Q: The target is Redox-active disulfide protein 2 from Bifidobacterium.

Target sequence: MGLFGTSTKKRDTGGNENARVQVMGTGCRKCHALYEAATEALGADQVDYVTDMARIAEAGVMTTPALVMDGTVVSAGKVLTADEIRTLIGERS

Starting binder: SNVNALPIPPGVSREDSMDIILQNKRDLLKNGAMTPRVLKAVLKNHIRFARHFKDTSIFKKISKKDIEKMRKVAEKASPETKELFREFMRYVNQ

Here is the predicted structure of the unmutated complex.
């Protein structure tokens, strides 16, 4: 089944829509640092890096970088360590 | 799941938050990406900013042109989003 004529290329990531968490941001140093910490914590296949403005607005993100899980902003405006991310995610399992 | 999860972390800059909200709205309109669903989220974000920071000046920084573009999108939106747009306009007209 072809997807010709359908364009969804508004993302910079590999399209990990089944990822456990999303890192949302504008691509700044803090945004990349949070992404790296999240991938260290969970593995790259579990983290989606989102720069799409519509998705950022829909998540209710008011500052970046933001860590989003289950459609909910769980951290914003700061870079968490991998250990902090593991603690946050474990408390929500 | 955590249903309370609009965190407002300590140290979030009011000015940085305002800039992100305004720039995101401007870019969505410029790129033709403000669907009725996206408009609903954008409206909520402006109102939440104003209520959280007790700062309605964000509404004075929105051009008339952008407001009219948002109005046209709201005309095609759900009743809930239309009501939210009316609330947004009450802030704009203060």
């Amino acid at each position: 089944m072809g997807l010709f004529g359908t364009s969804t290329k508004k993302r910079d990531t590999g399209g990990n829509e089944n990822a456990r968490v999303q890192v949302m941001g504008t691509g700044c140093r803090k945004c990349h640092a949070l992404y790296e910490a999240a991938t260290e914590a969970l593995g790259a296949d579990q983290v989606d890096y989102v720069t799409d403005m519509a998705r950022i607005a829909e998540a209710g993100v008011m500052t970046t970088p933001a860590l989003v899980m289950d459609g909910t902003v769980v951290s914003a405006g700061k870079v968490l360590t991998a250990d902090e991310i593991r603690t946050l995610i474990g408390e929500r399992s | 799941s955590n249903v309370n999860a609009l965190p407002i972390p300590p140290g979030v800059s009011r000015e940085d938050s305002m800039d992100i909200i305004l720039q995101n709205k401007r870019d969505l309109l410029k790129n033709g990406a403000m669907t009725p669903r996206v408009l609903k989220a954008v409206l909520k974000n402006h109102i939440r900013f104003a209520r959280h920071f007790k700062d309605t000046s964000i509404f004075k920084k929105i051009s008339k042109k952008d407001i009219e573009k948002m109005r046209k999108v709201a005309e095609k939106a759900s009743p809930e989003t239309k009501e939210l747009f009316r609330e947004f306009m009450r802030y704009v007209n203060q």

A: All structures and binding effects discussed here are computed predictions, not experimental measurements.

Q: What does S17I do in the binder's first helix?

A: Predicted affinity decreases sharply. S17 hydrogen-bonds to the backbone of target M62, and the mutant has no reliable bound pose. Isoleucine lacks the hydroxyl and adds bulk, either of which could be responsible.

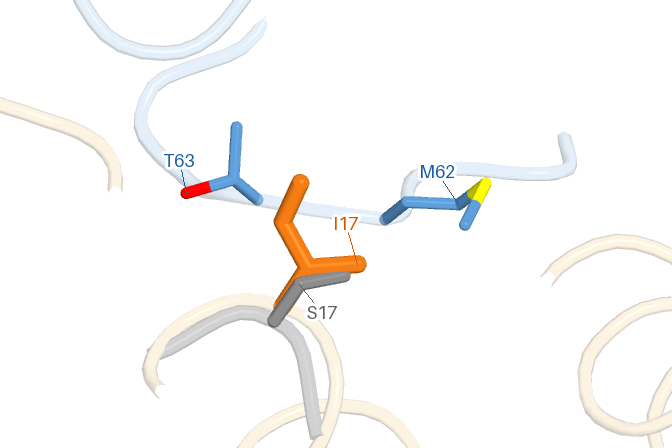
S17I is overlaid on the earlier pose near target M62 and T63, with the old side chain gray, the new one orange and target residues blue. Each close-up shows one of several predicted models, with close polar atoms joined by dashes; the discussion ignores those that don't recur across predictions.

Q: And F53L, in the second helix?

A: This mutant is expected to be a much weaker binder. Binder F53 only grazes target M62, yet with leucine the complex becomes uncertain. So light a contact hardly explains the loss; the ring may help support the binder's own fold.

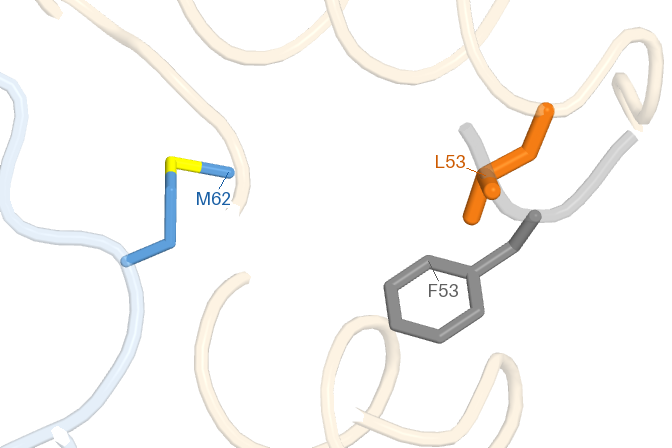
F53L is shown beside target M62.

Q: What happens when P7L and N45A come together?

A: Predicted affinity decreases greatly, and no convincing pose remains. Binder P7 is a loop residue without a stable target contact, while N45, in the second helix, hydrogen-bonds to the backbone of target A57. Alanine's side chain cannot make that bond, but either mutation could be at fault.

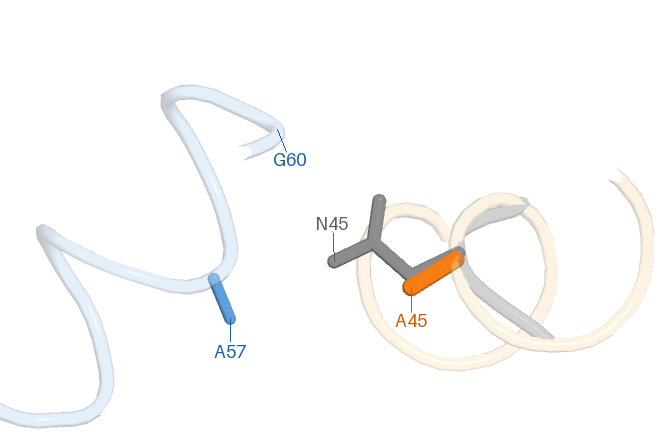
N45A is overlaid on the earlier pose near target A57 and G60.

Q: How does N24H fare?

A: A far weaker binder is expected. N24, in the binder's first helix, lightly touches target M53, I56 and A57, and the mutant cannot be placed with confidence. Perhaps the histidine ring is too bulky for the space the amide occupies.

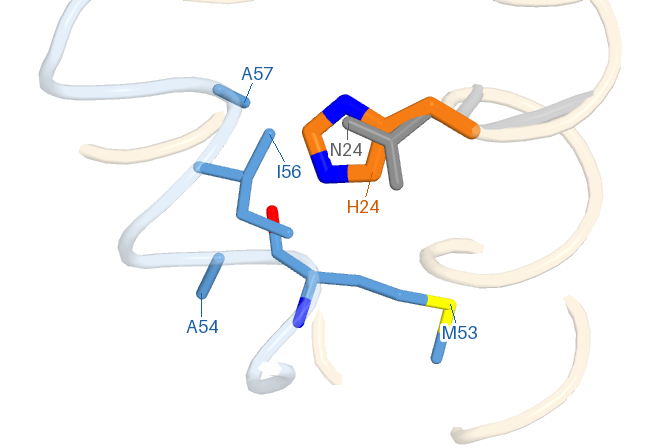
N24H is superimposed on the earlier pose beside target M53, A54, I56 and A57.

Q: What about A5F, near the binder's N-terminus?

A: It brings a large decrease in predicted affinity. A5 sits in a loop with no lasting hold on the target, and phenylalanine leaves the binding arrangement unresolved. The contacts do not explain this.

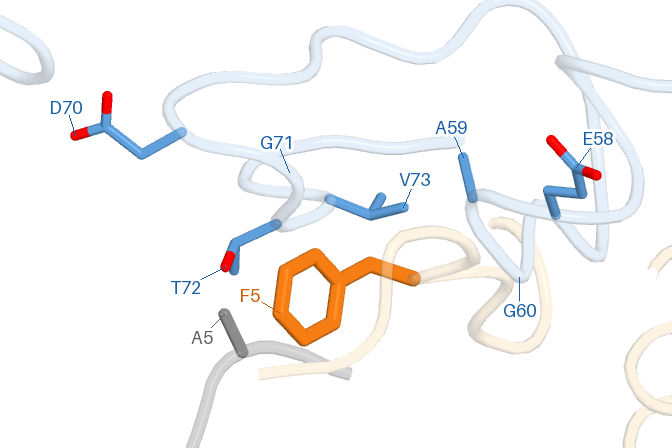
A5F is overlaid on the earlier pose near target E58 to G60 and D70 to V73.

Q: What does P7V do by itself?

A: Predicted affinity decreases steeply, with no dependable pose. Binder P7 has no regular partner on the target, but both mutants that replace it fare badly. Proline restricts the backbone, so it may hold this loop in a useful shape.

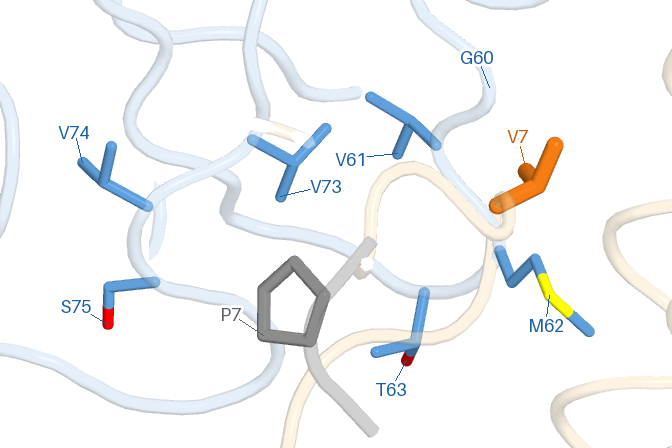
P7V is placed on the earlier pose near target G60 to T63 and V73 to S75.

Q: And V12M with R48K?

A: The pair is expected to make a much weaker binder. Binder V12, in the loop, brushes target T63, while R48, in the second helix, brushes target G60 and M62. The mutations preserve hydrophobicity and positive charge respectively, yet the docking becomes uncertain. Their separate effects are unknown.

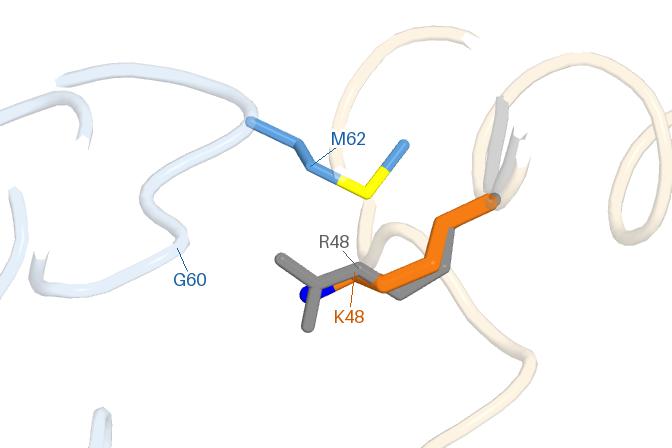
R48K is overlaid on the earlier pose beside target G60 and M62.

Q: How about R48I with F53Q?

A: Predicted affinity decreases heavily, and the mutant finds no clear position on the target. Both original side chains lie lightly against target M62. Losing the arginine's reach and charge could matter, as could trading an aromatic ring for a polar amide.

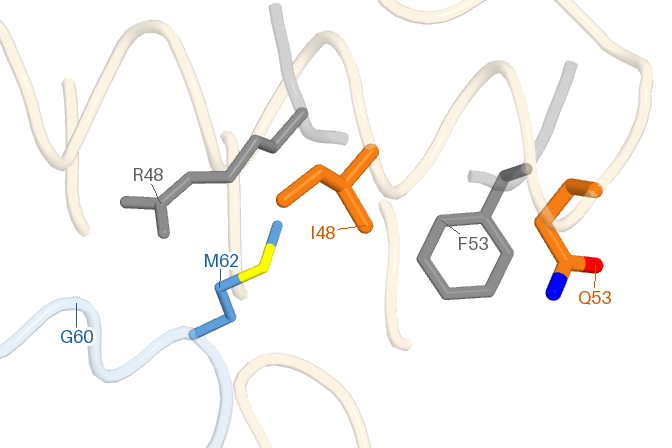
R48I and F53Q appear with target G60 and M62.

Q: What is the effect of V12E?

A: The mutant is expected to be a weaker binder. Glutamate gives up valine's faint contact with target T63, the pose shifts, and binder F49 no longer rests against target M62. A charge may be awkward at this loop position.

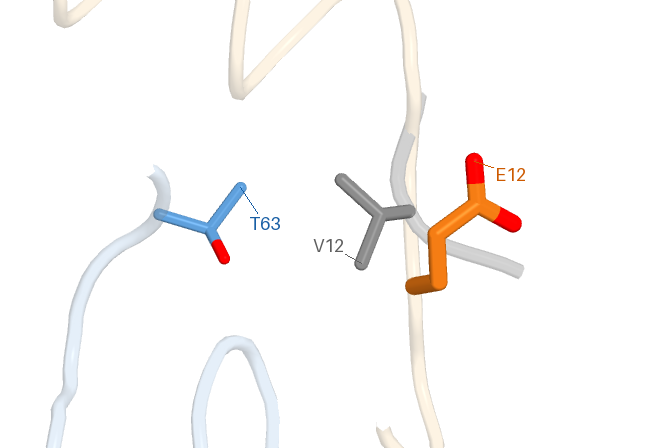
V12E is shown with target T63.

Q: What do R37V and A41G do in the second helix?

A: They cause a large decrease in predicted affinity and leave no trustworthy pose. Both original residues engage target E58, R37 through a salt bridge and A41 through packing. Valine cannot pair with the carboxylate, while glycine removes a methyl group and may loosen the helix, so both could contribute.

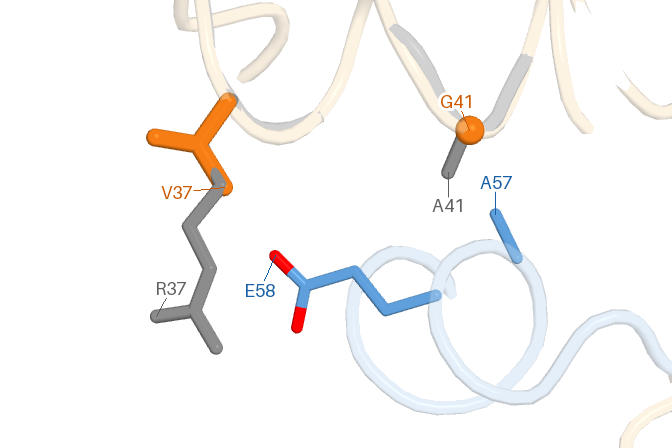
R37V and A41G are overlaid on the earlier pose near target A57 and E58.

Q: And V38H with A41L, in the same helix?

A: This is expected to be a far weaker binder, with its placement in doubt. Binder V38 sits against target A54, and binder A41 against target E58. Small side chains probably let the helices approach closely, and either larger replacement might push them apart.

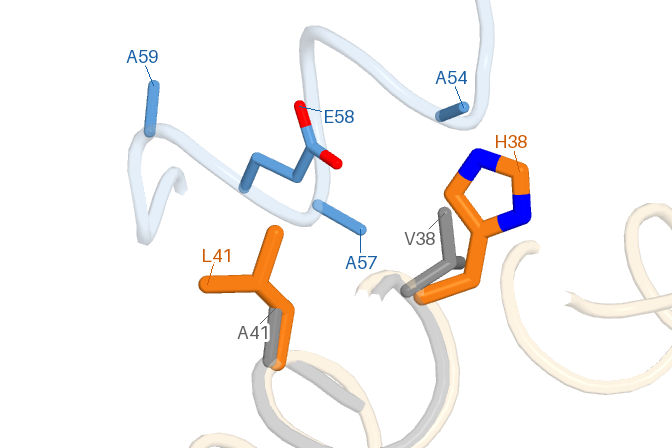
V38H and A41L are superimposed on the earlier pose by target A54, A57, E58 and A59.

Q: What comes of A5N with N31I?

A: Predicted affinity is about unchanged, so the starting binder remains the best design so far. Binder position 5 still makes no persistent contact. In the first helix, I31 gains a glancing touch on target M53 that asparagine lacks, and the pose shifts without evident benefit.

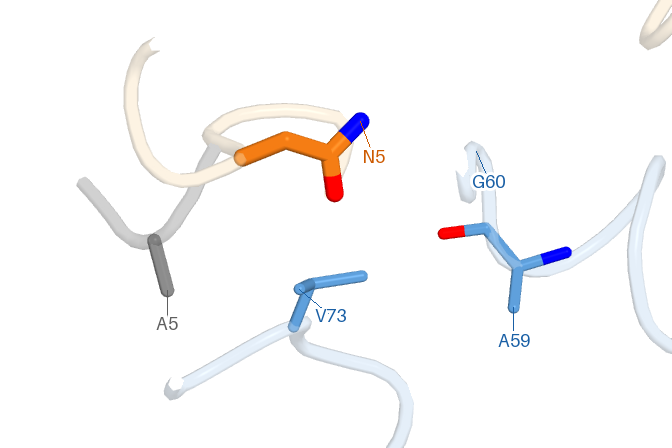
A5N is shown near target A59, G60 and V73, with the old binder laid onto the new pose.

Q: How does K25I compare?

A: It is expected to bind about as well, and is not kept. Neither lysine nor isoleucine at this first-helix position consistently reaches the target, so the added hydrophobic surface apparently has nothing there to cover.

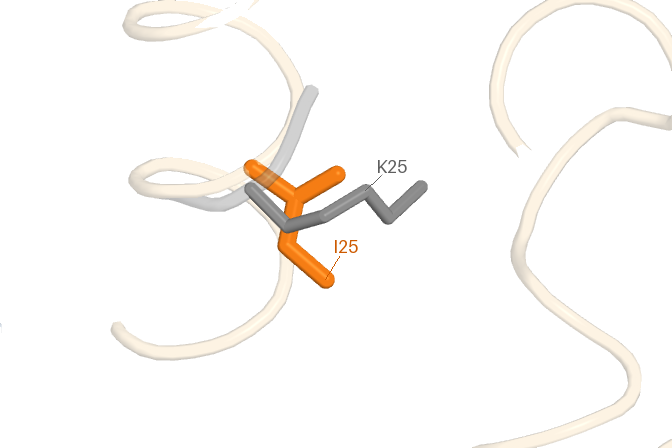
K25I is shown with no target residue close enough to draw.

Q: What about I20K, also in the first helix?

A: Predicted affinity increases greatly, making this the best design so far. Binder I20 only skims target M62, T63 and T64, whereas lysine settles against T63, perhaps thanks to its longer, flexible chain. Binder P9 also gains packing against target V73 and V74, although binder F49 loosens its contact with target M62.

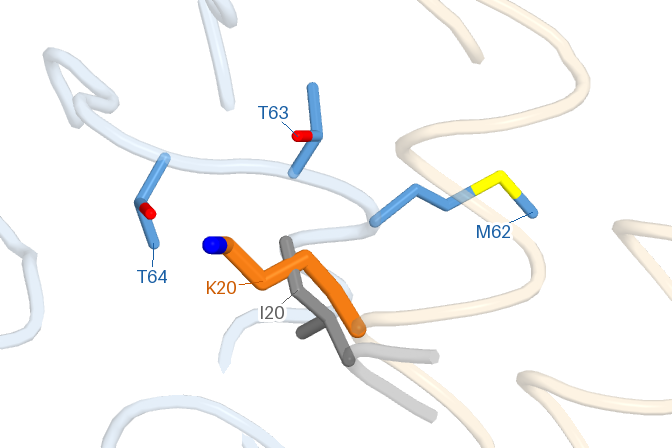
I20K appears beside target M62, T63 and T64.

Q: With K20 in place, what do P9F and F49Y do?

A: A much weaker binder is expected, without a credible pose. In the binder's loop, P9 lies against target strand residues V73, V74 and S75; in the second helix, F49 just reaches target M62. Phenylalanine could disrupt the loop's fit, or tyrosine's hydroxyl could be poorly accommodated.

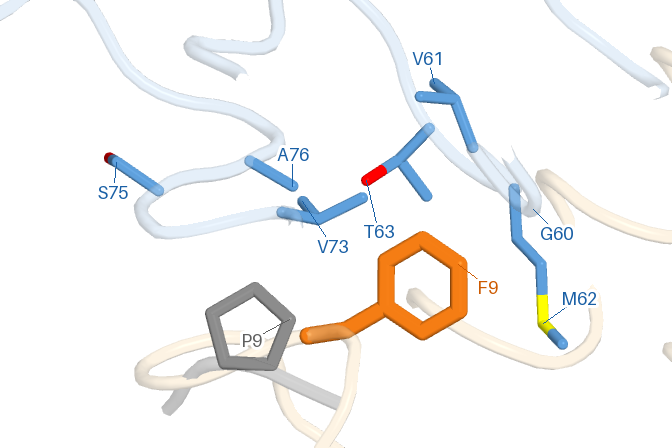
P9F is shown near target G60 to T63, V73, S75 and A76.

Q: And I21L?

A: Predicted affinity increases, and L21 joins K20 in the best design so far. Both isomers pack from the first helix against target M62, but with leucine, binder F49 regains its packing there too. Moving the side-chain branch outward may let these residues fit better around the methionine.

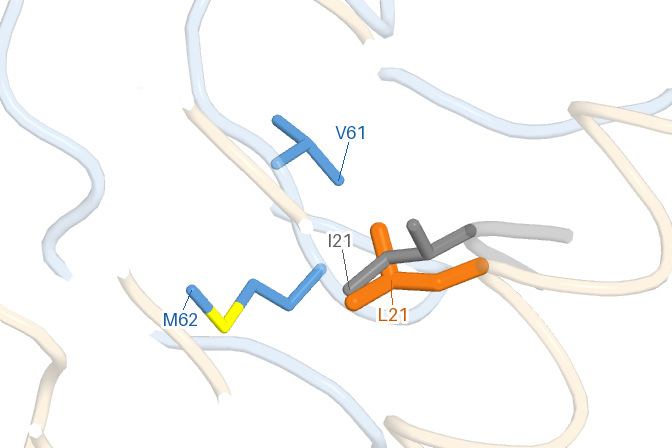
I21L is shown beside target V61 and M62.

Q: What happens with L6Q and K20F?

A: The mutant is expected to be a stronger binder, and both mutations carry forward. Binder L6 has no settled contact, whereas Q6 hydrogen-bonds from the loop to the backbones of target A59 and V73 and packs against V73. F20 extends lysine's contact with target T63 across I56, V61, M62 and T64, a largely nonpolar patch that plausibly suits a ring.

Binder S17 also recovers its bond to the backbone of target M62, which is absent in the preceding design, and binder N45 gains packing on that methionine. Neither mutation can be credited alone.

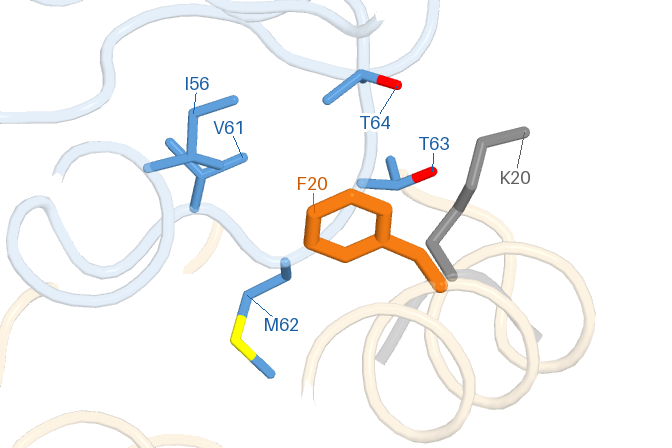
K20F appears among target I56, V61, M62, T63 and T64.

Q: How do Q6I and F20Y compare with that?

A: Predicted affinity holds roughly level, so the best design so far keeps Q6 and F20. I6 loses glutamine's hydrogen bonds and merely brushes target A59, while Y20 retains packing on target M62, T63 and T64. The thinner contacts do not explain the even result, which suggests that Q6's bonds are dispensable or that tyrosine compensates.

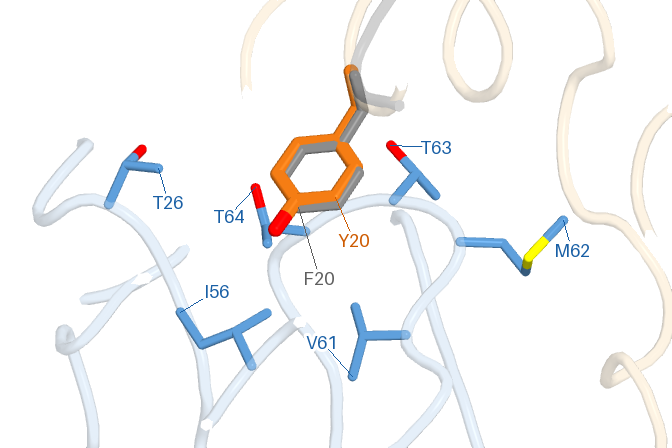
F20Y is shown with target T26, I56 and V61 to T64.

Q: What about P9M with F20D?

A: Predicted affinity decreases sharply. Binder M9 still meets target V74 and S75 but loses V73. Binder D20 lies against target T63 and hydrogen-bonds to the backbone of T64, giving up the ring's broad coverage.

Binder S17 gains a hydrogen bond to target T63, but binder Q6, S17 and N24 lose their bonds to the backbones of target A59, M62 and M53, respectively. Burying a short, charged aspartate is probably costly, though losing the proline may also matter.

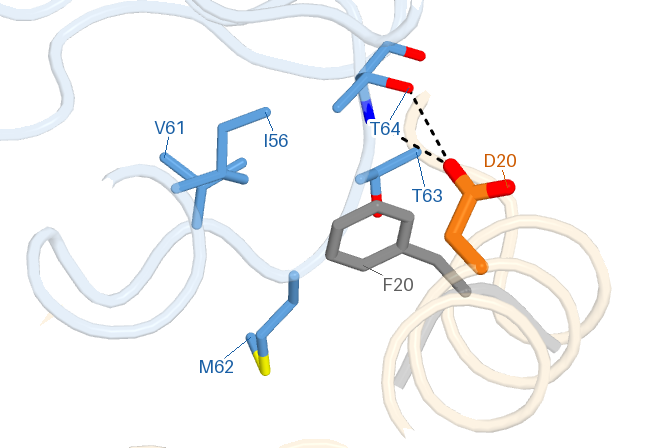
F20D is shown among target I56 and V61 to T64.

Q: Which design comes out best overall?

A: The one carrying L6Q, I20F and I21L relative to the start. It is expected to be a far stronger binder than the starting design, and its interface is predicted with confidence.

Final sequence: SNVNAQPIPPGVSREDSMDFLLQNKRDLLKNGAMTPRVLKAVLKNHIRFARHFKDTSIFKKISKKDIEKMRKVAEKASPETKELFREFMRYVNQ

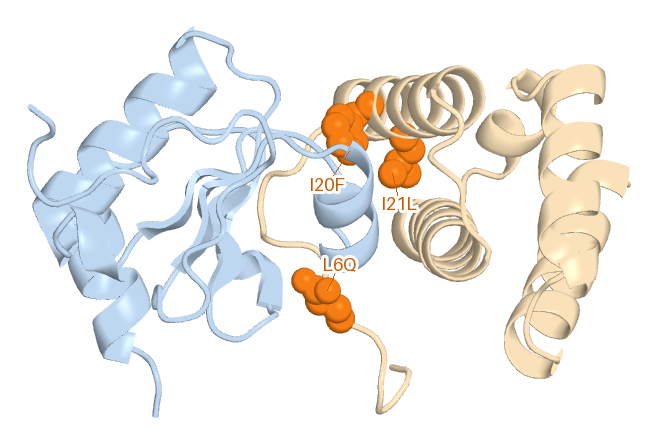
The whole final complex shows the target in pale blue and the binder in pale orange, with the side chains changed by L6Q, I20F and I21L as orange spheres.

Q: What does this target want from a binder?

A: The predictions favor nonpolar packing around target M62, supplied by binder I8, L21 and F49, with leucine preferred over isoleucine at 21. Binder position 20 appears to need reach toward target T63 and its neighbors: lysine outperforms isoleucine, and the designs with the highest predicted affinity have phenylalanine or tyrosine.

Along the target helix, they favor hydrophobic binder residues L28 and V38 against target A54, a small A41, and a positive R37 paired with target E58. Binder Q6, S17, N24, N45 and R48 provide hydrogen bonds to the target backbone, although Q6 seems replaceable. In the binder's loop, P9 covers target V73 to S75, and P7 is worth keeping despite its lack of steady contact.

The predictions argue against isoleucine at binder position 17, histidine at 24, phenylalanine at 5, glutamate at 12 and leucine at 53. Aspartate at 20, extra bulk at 38 and 41, and replacing P9, R37, N45 or R48 also look risky, though that evidence comes only from paired mutations.